# Designing a minibinder for Spt5: which side chains suit the site?

An exposed strand edge poses a chemical problem: its backbone offers hydrogen bonds to almost any partner strand, while the side chains around it mix oily patches with charges that are costly to bury unpaired. The target here is transcription elongation factor Spt5 from candidate division MSBL1, possibly a single domain of it, and the binder has 88 residues. All structures and outcomes are computed, with each verdict resting on a predicted interface score and none on an experiment.

Target sequence: MNEEESKSEVYALRTTIGQEKSTANMLTAHAKNRNLPIKSVLVPQDIRGYIFVEAGSRRLVDQARSGIKHAKGVIRGNVPFKEIEDLVKPRSTVGGINIGNVVELSAGPFKGERARVIRVDESNEEATVELFEAAKPIPVTVRGDHIRVVERKEEEE

Starting binder sequence: MKKKSNILTVTIRGHYFIVNLDEAPKEDNELAKLMFKLIKESGGFQIPLGNYSITIKGKGIEEVTLQDSDPDDEEVIKLFEEILKKYQ

Predicted starting complex, target first:
Amino acid sequence: MNEEESKSEVYALRTTIGQEKSTANMLTAHAKNRNLPIKSVLVPQDIRGYIFVEAGSRRLVDQARSGIKHAKGVIRGNVPFKEIEDLVKPRSTVGGINIGNVVELSAGPFKGERARVIRVDESNEEATVELFEAAKPIPVTVRGDHIRVVERKEEEE
Amino acid sequence: MKKKSNILTVTIRGHYFIVNLDEAPKEDNELAKLMFKLIKESGGFQIPLGNYSITIKGKGIEEVTLQDSDPDDEEVIKLFEEILKKYQ
């Protein structure tokens, strides 16, 4: 299967919950000792019981995990790269915050004030907002975990 | 005989990456590209002038370990430079 060997796919490997990093380390060491071409391993912060392994085939991952107590089984099928990107993108100290949203500041010198989002910087986990009450439109850059999107409840149900 | 492998481990924003740098220059290493993208977005890459050890620093970057390799090794530094050009 020459074409499959030249390709790189990501596979999910089920692990004992709480043993994700140790399993990743043992899998990497096992692959190194056996010259199995495992390319990369990812343990996302908020996924428990799974790690993600990049290799040329599922069989390589299965060989690499063989004999490792906490490495359970390789999930059938590969994992699309977009799903991997979603696992590691900022957990939304600014996720779900969009330009034009109304937010309330929850910390800092403007705590309790409402503002409109004019810019989102996901890499720095910051948003730039304009306060509603300001006499001049002065942009303020704040951390994503210092704002919350203001939600309106409809009438009572 | 055991093969020597340049394994880079980085924790960034709580996400734990292990990348085999000997495999990373090969095409389509998606997790390595993602790791380097996150490191770059965090402002975290410096390669010292004069072939000294590689420095990875930035917001949210924690553990950085190069396993079984000497970061002062000229060949390791060249490998990093090649990878950084590929994944810019």
């Amino acid at each position: 299967m020459n074409e499959e060997e030249s390709k790189s796919e990501v596979y999910a490997l089920r692990t004992t919950i709480g043993q994700e990093k140790s399993t990743a380390n043992m899998l990497t060491a096992h692959a190194k000792n056996r010259n199995l071409p495992i390319k990369s391993v990812l343990v996302p912060q908020d996924i428990r019981g799974y790690i993600f392994v990049e290799a040329g085939s599922r069989r390589l991952v299965d060989q690499a995990r063989s004999g490792i107590k906490h490495a359970k089984g390789v999930i059938r099928g590969n994992v699309p790269f977009k799903e991997i990107e979603d696992l590691v993108k900022p957990r939304s100290t600014v996720g779900g915050i969009n330009i034009g949203n109304v937010v309330e500041l929850s910390a800092g010198p403007f705590k309790g004030e409402r503002a409109r989002v004019i810019r989102v910087d996901e890499s720095n986990e910051e948003a730039t907002v304009e306060l509603f009450e300001a006499a001049k439109p002065i942009p303020v850059t704040v951390r994503g975990d210092h704002i919350r999107v203001v939600e309106r409840k409809e009438e009572e149900e | 005989m055991k093969k020597k492998s340049n394994i880079l481990t980085v924790t960034i924003r709580g996400h734990y990456f292990i990348v085999n740098l000997d495999e990373a220059p090969k095409e389509d290493n998606e997790l390595a590209k993602l790791m380097f993208k996150l490191i770059k977005e965090s402002g975290g890459f410096q390669i010292p002038l004069g072939n000294y050890s590689i420095t990875i620093k930035g917001k949210g970057i924690e553990e950085v370990t190069l396993q079984d390799s000497d970061p002062d090794d000229e060949e390791v530094i060249k490998l990093f430079e090649e990878i950084l050009k590929k994944y810019q």

At the start, binder residues Tyr16, Ile18 and Asn20 pair with the backbone of the target's Val43, Val41 and Lys39. The binder's second helix lays Leu31, Leu34 and Leu38 against a neighbouring, largely nonpolar surface. Every mutation below is in the binder, and each variant is built on and compared with the running best.

## 1. K59A and E63D

What happens when one loop lysine goes and a strand glutamate shortens?

Prediction: The score is essentially unchanged, and the starting design remains the running best. Binder Glu63 forms a salt bridge with target Lys21, which the shorter aspartate only grazes. Position 59 has no stable contact either way. This particular bridge appears dispensable.

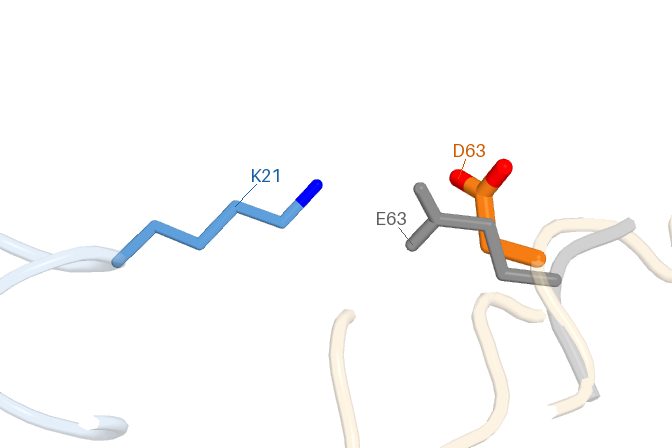
E63D beside target Lys21, with the old side chain in gray, the new one in orange and target residues in blue. Dashes in these pictures mark polar contacts in a single prediction; only those that persist from model to model count as bonds in the text.

## 2. I18Q and N20H

How does the pairing strand fare with glutamine and histidine?

Prediction: Affinity is expected to stay about level, so neither mutation is kept. Gln18 trades isoleucine's packing for hydrogen bonds to target Asn25 and Thr28, while His20 adds contacts with target Thr28, Lys32 and Ile38. Both keep their backbone pairing, which may matter more than these side chains.

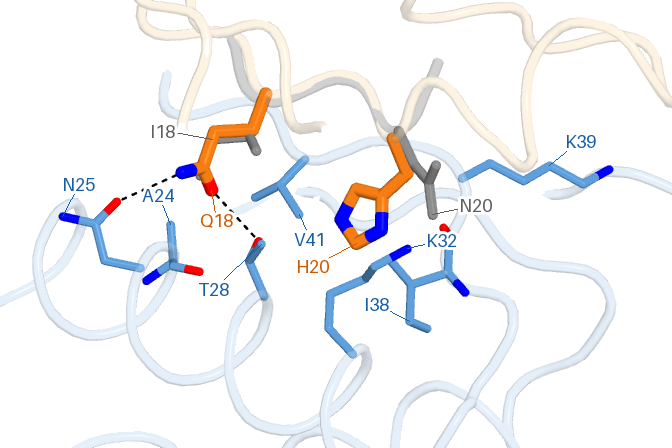
I18Q and N20H with target Ala24, Asn25, Thr28, Lys32, Ile38, Lys39 and Val41.

## 3. Y16E and P25L

What follows from an acid on the pairing strand and a leucine in the first helix?

Prediction: This pair is expected to enhance affinity, and it becomes the running best. Glu16 gives up tyrosine's contacts with target Lys21 and Asn25 but retains the pairing with Val43. Binder Leu25 makes no lasting contact, though binder Asp28 and Asn29 gain hydrogen bonds to target Lys39. An acid near Lys21 could help, as could removing a helix proline, but the two effects cannot be separated.

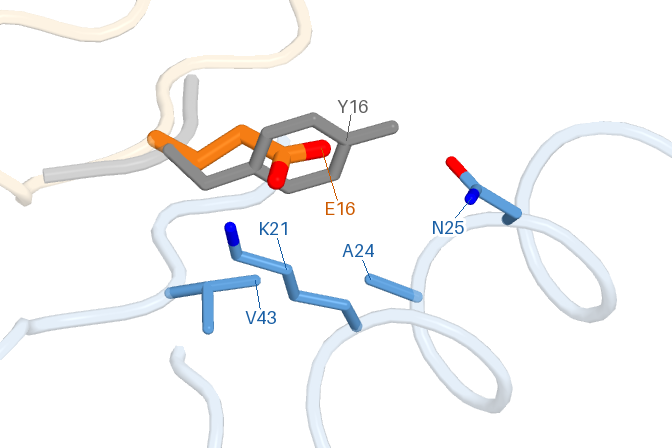
Y16E with target Lys21, Ala24, Asn25 and Val43.

## 4. I7H, R13F, N29K and E30Y

How do three new rings and a lysine affect the interface?

Prediction: The variant is inferior by the score and is set aside. Lys29 loses asparagine's hydrogen bonds to target Lys39 and Ser40, and Phe13 loses arginine's bond to the backbone of target Val88. His7 and Tyr30 preserve their predecessors' contacts. The missing polar bonds are a plausible cause.

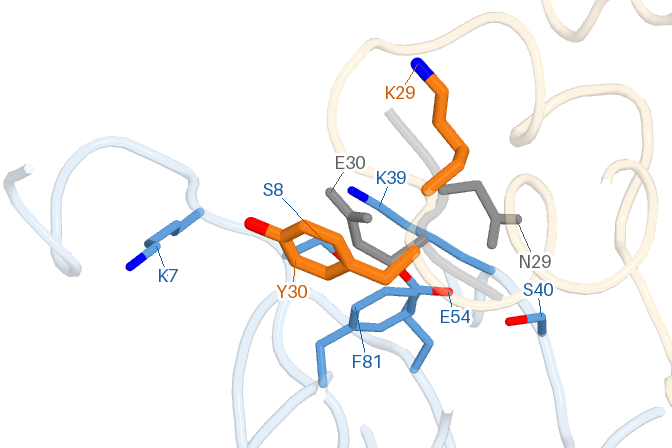
E30Y and N29K with target Ser8, Lys39, Ser40, Glu54 and Phe81.

## 5. L38F and D68Y

What do aromatic side chains do in the second helix and a distant loop?

Prediction: Binding is predicted to hold steady, and the running best stands. Phe38 extends leucine's contact with target Val88 to Lys89 and Pro90, while Tyr68 forfeits the salt bridge to target Lys32. The changes may cancel, or both may matter little.

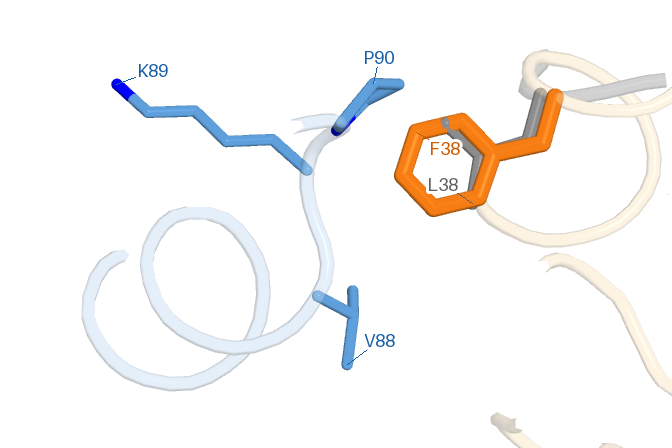
L38F with target Val88, Lys89 and Pro90.

## 6. K4V, E23I, E27P and L31V

What if three charges are removed and a helix leucine shrinks?

Prediction: These mutations are predicted to diminish binding and are not retained. Binder Leu31 reaches target Val10, Val41, Leu42 and Ile84, whereas valine keeps only the contacts with Ser40 and Glu54. Pro27 also loses a salt bridge to target Lys39. Ile23 packs as before and Val4 stays clear, so an underfilled pocket and the lost charge pair are the likelier causes.

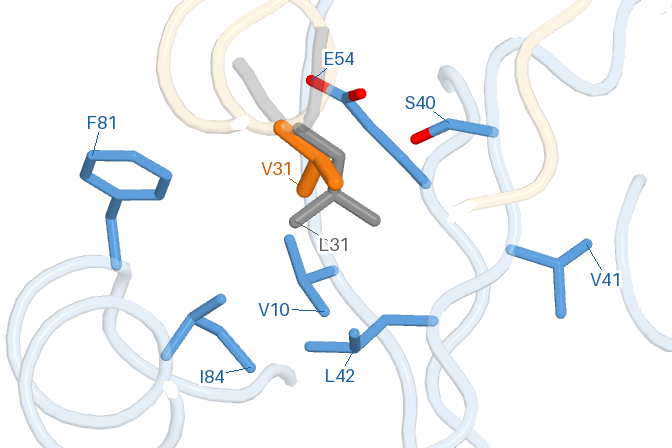
L31V with target Val10, Ser40, Val41, Leu42, Glu54 and Ile84.

## 7. K4D, G14H, L31Q and A32H

How does the binder respond to an aspartate, a glutamine and two histidines?

Prediction: The variant is expected to reduce affinity sharply and is dropped. The model cannot place it reliably, so its contacts are unknown. Glutamine would put an amide into leucine's nonpolar pocket, and the histidines might crowd spots where binder Gly14 and Ala32 only brush the target. Both explanations are inferences.

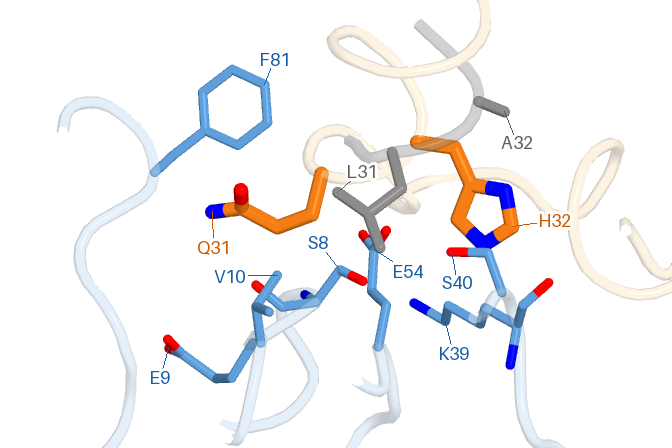
L31Q and A32H, overlaid on the earlier design's pose, with target Val10, Lys39, Ser40, Glu54 and Phe81.

## 8. H15F, E16V, E23R and L34Y

What comes of a more hydrophobic strand, a charge reversal and a helix tyrosine?

Prediction: By the score this is a tie, leaving the running best in place. Phe15 gains packing on target Leu42 and Leu87 but loses the hydrogen bond to Gln45. Val16 still pairs with target Val43, Arg23 loses touch with target Lys39, and Tyr34 covers the same patch as leucine. An acid at position 16 is evidently not essential in this setting.

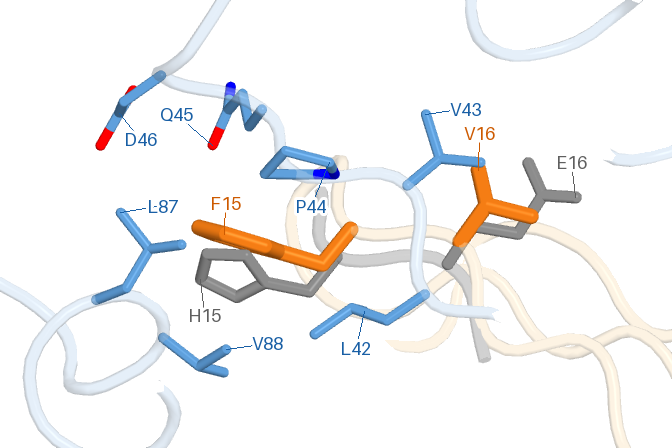
H15F and E16V with target Leu42, Val43, Pro44, Gln45, Leu87 and Val88.

## 9. T9I, H15N, N29S and G60D

What happens with smaller polar residues at the interface and two changes away from it?

Prediction: The combination is predicted to boost binding, and all four mutations join the running best. Asn15 keeps histidine's hydrogen bond to the backbone of target Gln45. Ser29 exchanges asparagine's bonds to target Lys39 and Ser40 for one to Glu54. Ile9 and Asp60 make no steady contact. In this model, binder Glu16 also forms a salt bridge with target Lys21. The serine bond may help, but no mutation can be credited alone.

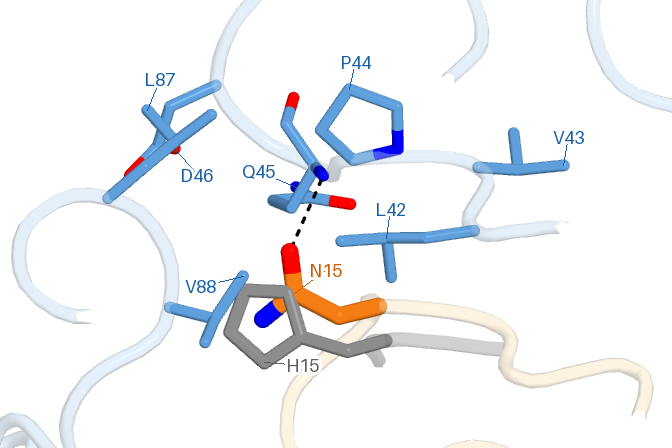
H15N with target Leu42, Val43, Pro44, Gln45 and Val88.

## 10. R13K, E16Y, S29N and L79E

What if two starting residues return, together with a new lysine and glutamate?

Prediction: Affinity is expected to fall, so the running best is unchanged. Tyr16 regains its hydrogen bond to target Asn25 but gives up the Lys21 salt bridge, and Asn29 trades target Glu54 for its former partners. Lys13 still touches target Pro90. The result fits a preference for Glu16 and Ser29, although Glu79, away from the interface, might disturb the binder's fold.

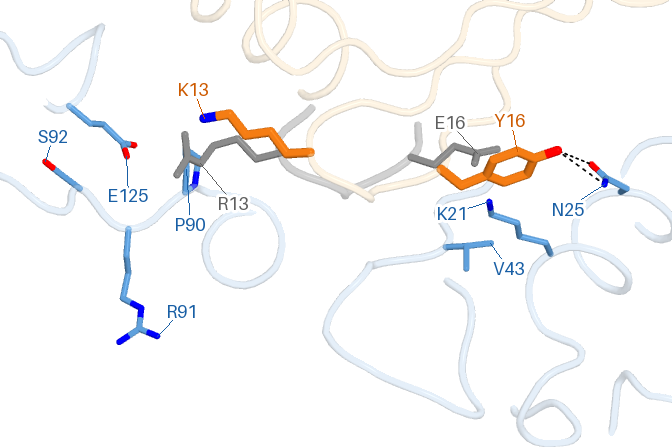
E16Y and R13K with target Lys21, Asn25, Val43 and Pro90.

## 11. K3H, E27I, L34M and D68E

How do a helix methionine and three loop changes compare?

Prediction: No clear change in affinity is expected, and none is adopted. Met34 stays on target Phe81 and Glu85 while swapping Val88 for Ile84, and His3 meets target Asn35. Ile27 and Glu68 lose the salt bridges to target Lys39 and Lys32, suggesting that neither bridge is essential.

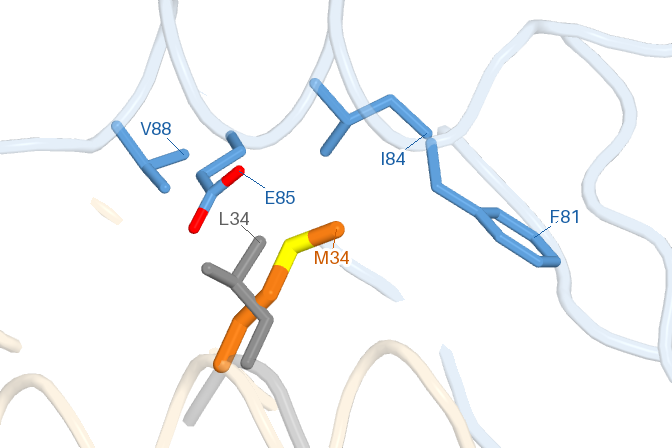
L34M with target Phe81, Ile84, Glu85 and Val88.

## 12. E16D, E27S, E30L and E41L

What is the effect of replacing four glutamates?

Prediction: The variant scores on a par with the running best, which stays. Asp16 preserves the bridge to target Lys21, and Ser27 hydrogen-bonds to Lys39 in place of a charge pair. Leu30 retains the backbone bond to target Glu54 and the packing on Phe81, while Leu41 makes no stable contact. Each interface role seems to find a substitute.

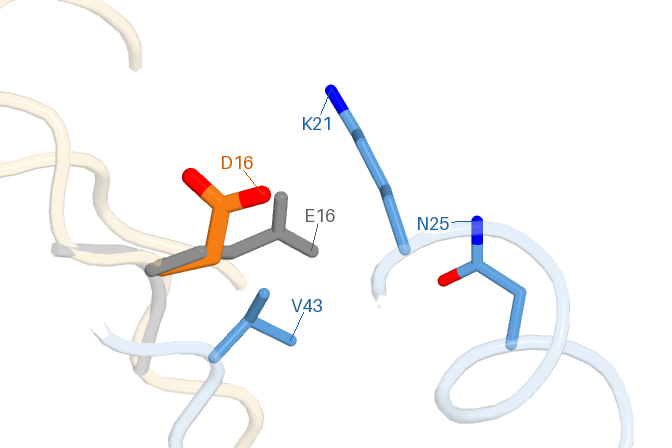
E16D with target Lys21, Asn25 and Val43.

## 13. R13N, E16I, E27Y and S29W

What happens when the loop after the first helix takes two aromatics, alongside changes at positions 13 and 16?

Prediction: Binding is predicted to diminish greatly, and the variant is discarded. Trp29 loses the hydrogen bond to target Glu54, and binder residues 23, 27 and 28 all lose hold of target Lys39. Ile16 cannot bridge to target Lys21, and Asn13 only skims Pro90. Bulk may displace the loop, compounding the other losses.

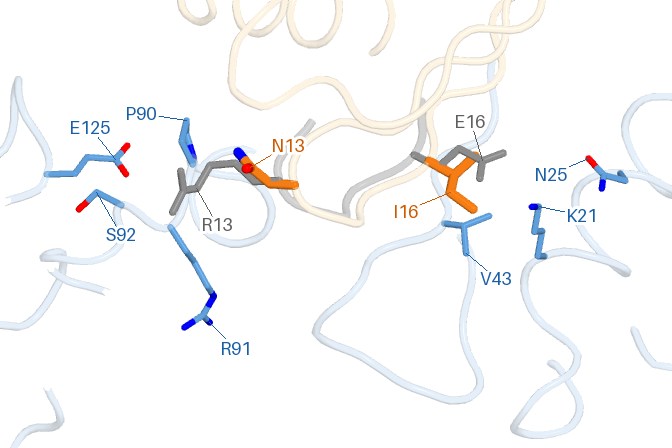
E16I and R13N with target Lys21, Asn25, Val43 and Pro90.

## 14. R13Y, N15E, E16F and L31N

How does a helix asparagine fare alongside three changes in and around the pairing strand?

Prediction: This set is inferior by the score and is not carried forward. Asn31 hydrogen-bonds to target Ser40 and the Phe52 backbone but abandons the packing on Val10, Leu42 and Ile84. Phe16 loses the salt bridge, Tyr13 leaves target Pro90, and Glu15 still bonds to Gln45. The new polar bonds apparently do not repay these losses.

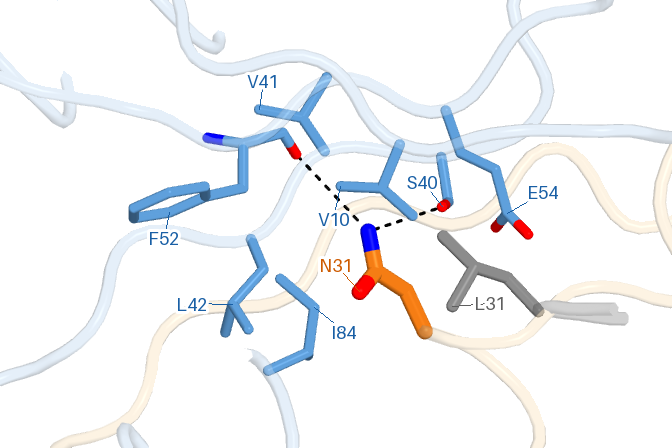
L31N with target Val10, Ser40, Leu42, Phe52, Glu54 and Ile84.

## 15. L31I and T65K

What does leucine's isomer do in the pocket, paired with a lysine elsewhere?

Prediction: Predicted binding is about the same, so the running best remains. Ile31 loses target Ile84 but still reaches Val10 and Leu42, which valine and asparagine do not. Lys65 has no lasting contact. A nonpolar side chain of leucine's size seems sufficient.

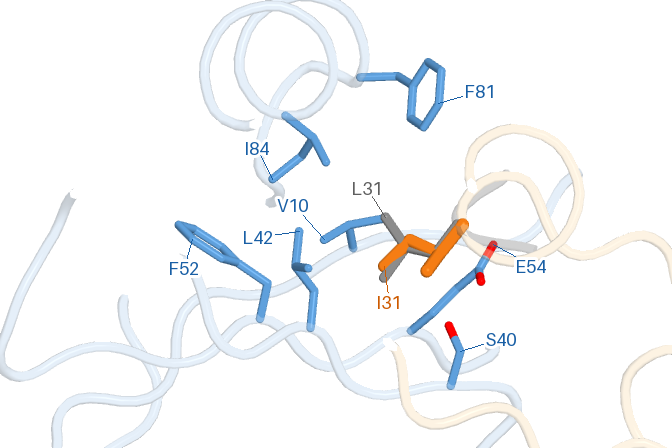
L31I with target Val10, Ser40, Leu42, Glu54 and Ile84.

## 16. R13N, K26S, S29K and E30P

What follows from lysine and proline where the second helix begins, plus two neutral polar replacements?

Prediction: The mutations are expected to reduce affinity and are left out. Lys29 sits near the like charge of target Lys39 and loses serine's bond to Glu54. Pro30, lacking an amide hydrogen, loses the backbone bond to that same residue. Asn13 scarcely reaches target Pro90, and Ser26 stays clear. Repulsion and lost hydrogen bonds probably both contribute.

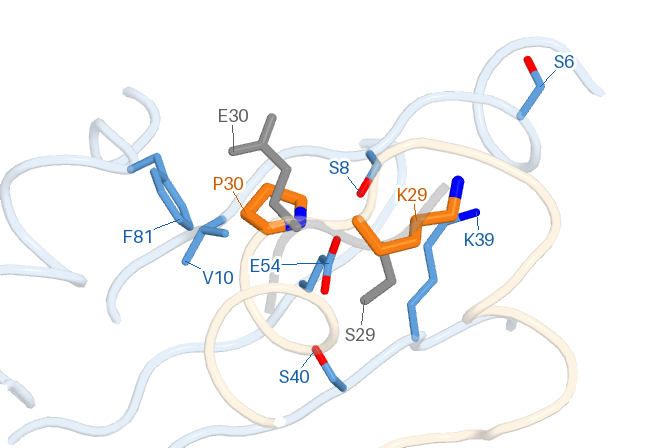
S29K and E30P with target Lys39, Ser40, Glu54 and Phe81.

## What does this target want from a binder?

The overall best is variant 9, carrying T9I, H15N, Y16E, P25L, N29S and G60D. It is far superior to the start by the score, and its interface is predicted with confidence.

Final binder sequence: MKKKSNILIVTIRGNEFIVNLDEALKEDSELAKLMFKLIKESGGFQIPLGNYSITIKGKDIEEVTLQDSDPDDEEVIKLFEEILKKYQ

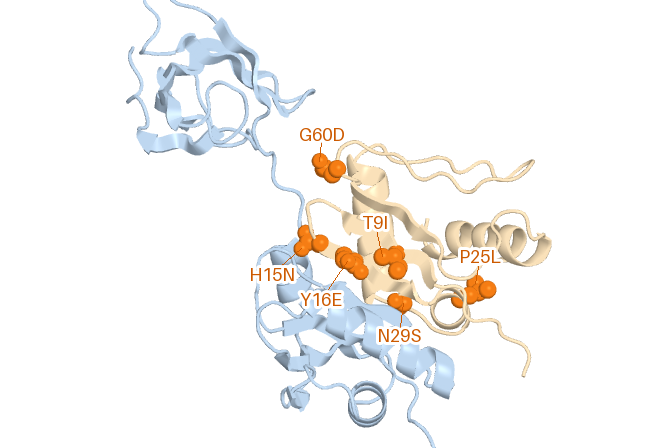
The final complex, with the target in pale blue, the binder in pale orange and side chains that differ from the start as orange spheres.

The predictions favor a strand whose backbone at binder positions 16, 18 and 20 pairs with target Val43, Val41 and Lys39. Its side chains have some freedom: glutamate or aspartate at 16 suits target Lys21, though valine can be tolerated, and asparagine at 15 suffices to bond with Gln45.

The second helix is more selective. The predictions favor leucine or isoleucine at binder position 31, against target Val10 and Leu42, with varied nonpolar or aromatic residues at 34 and 38 over Phe81 and Val88. Just before it, they favor a small serine at 29 and a free backbone amide at 30, both bonding to target Glu54.

The choices to avoid are smaller or polar residues at 31, lysine or tryptophan at 29, and proline at 30. Binder Arg13, on target Pro90, is worth keeping, since every variant replacing it scores lower, while the outlying salt bridges from 63 and 68 appear optional. All these preferences are inferred from mutations made in groups, and none has been measured.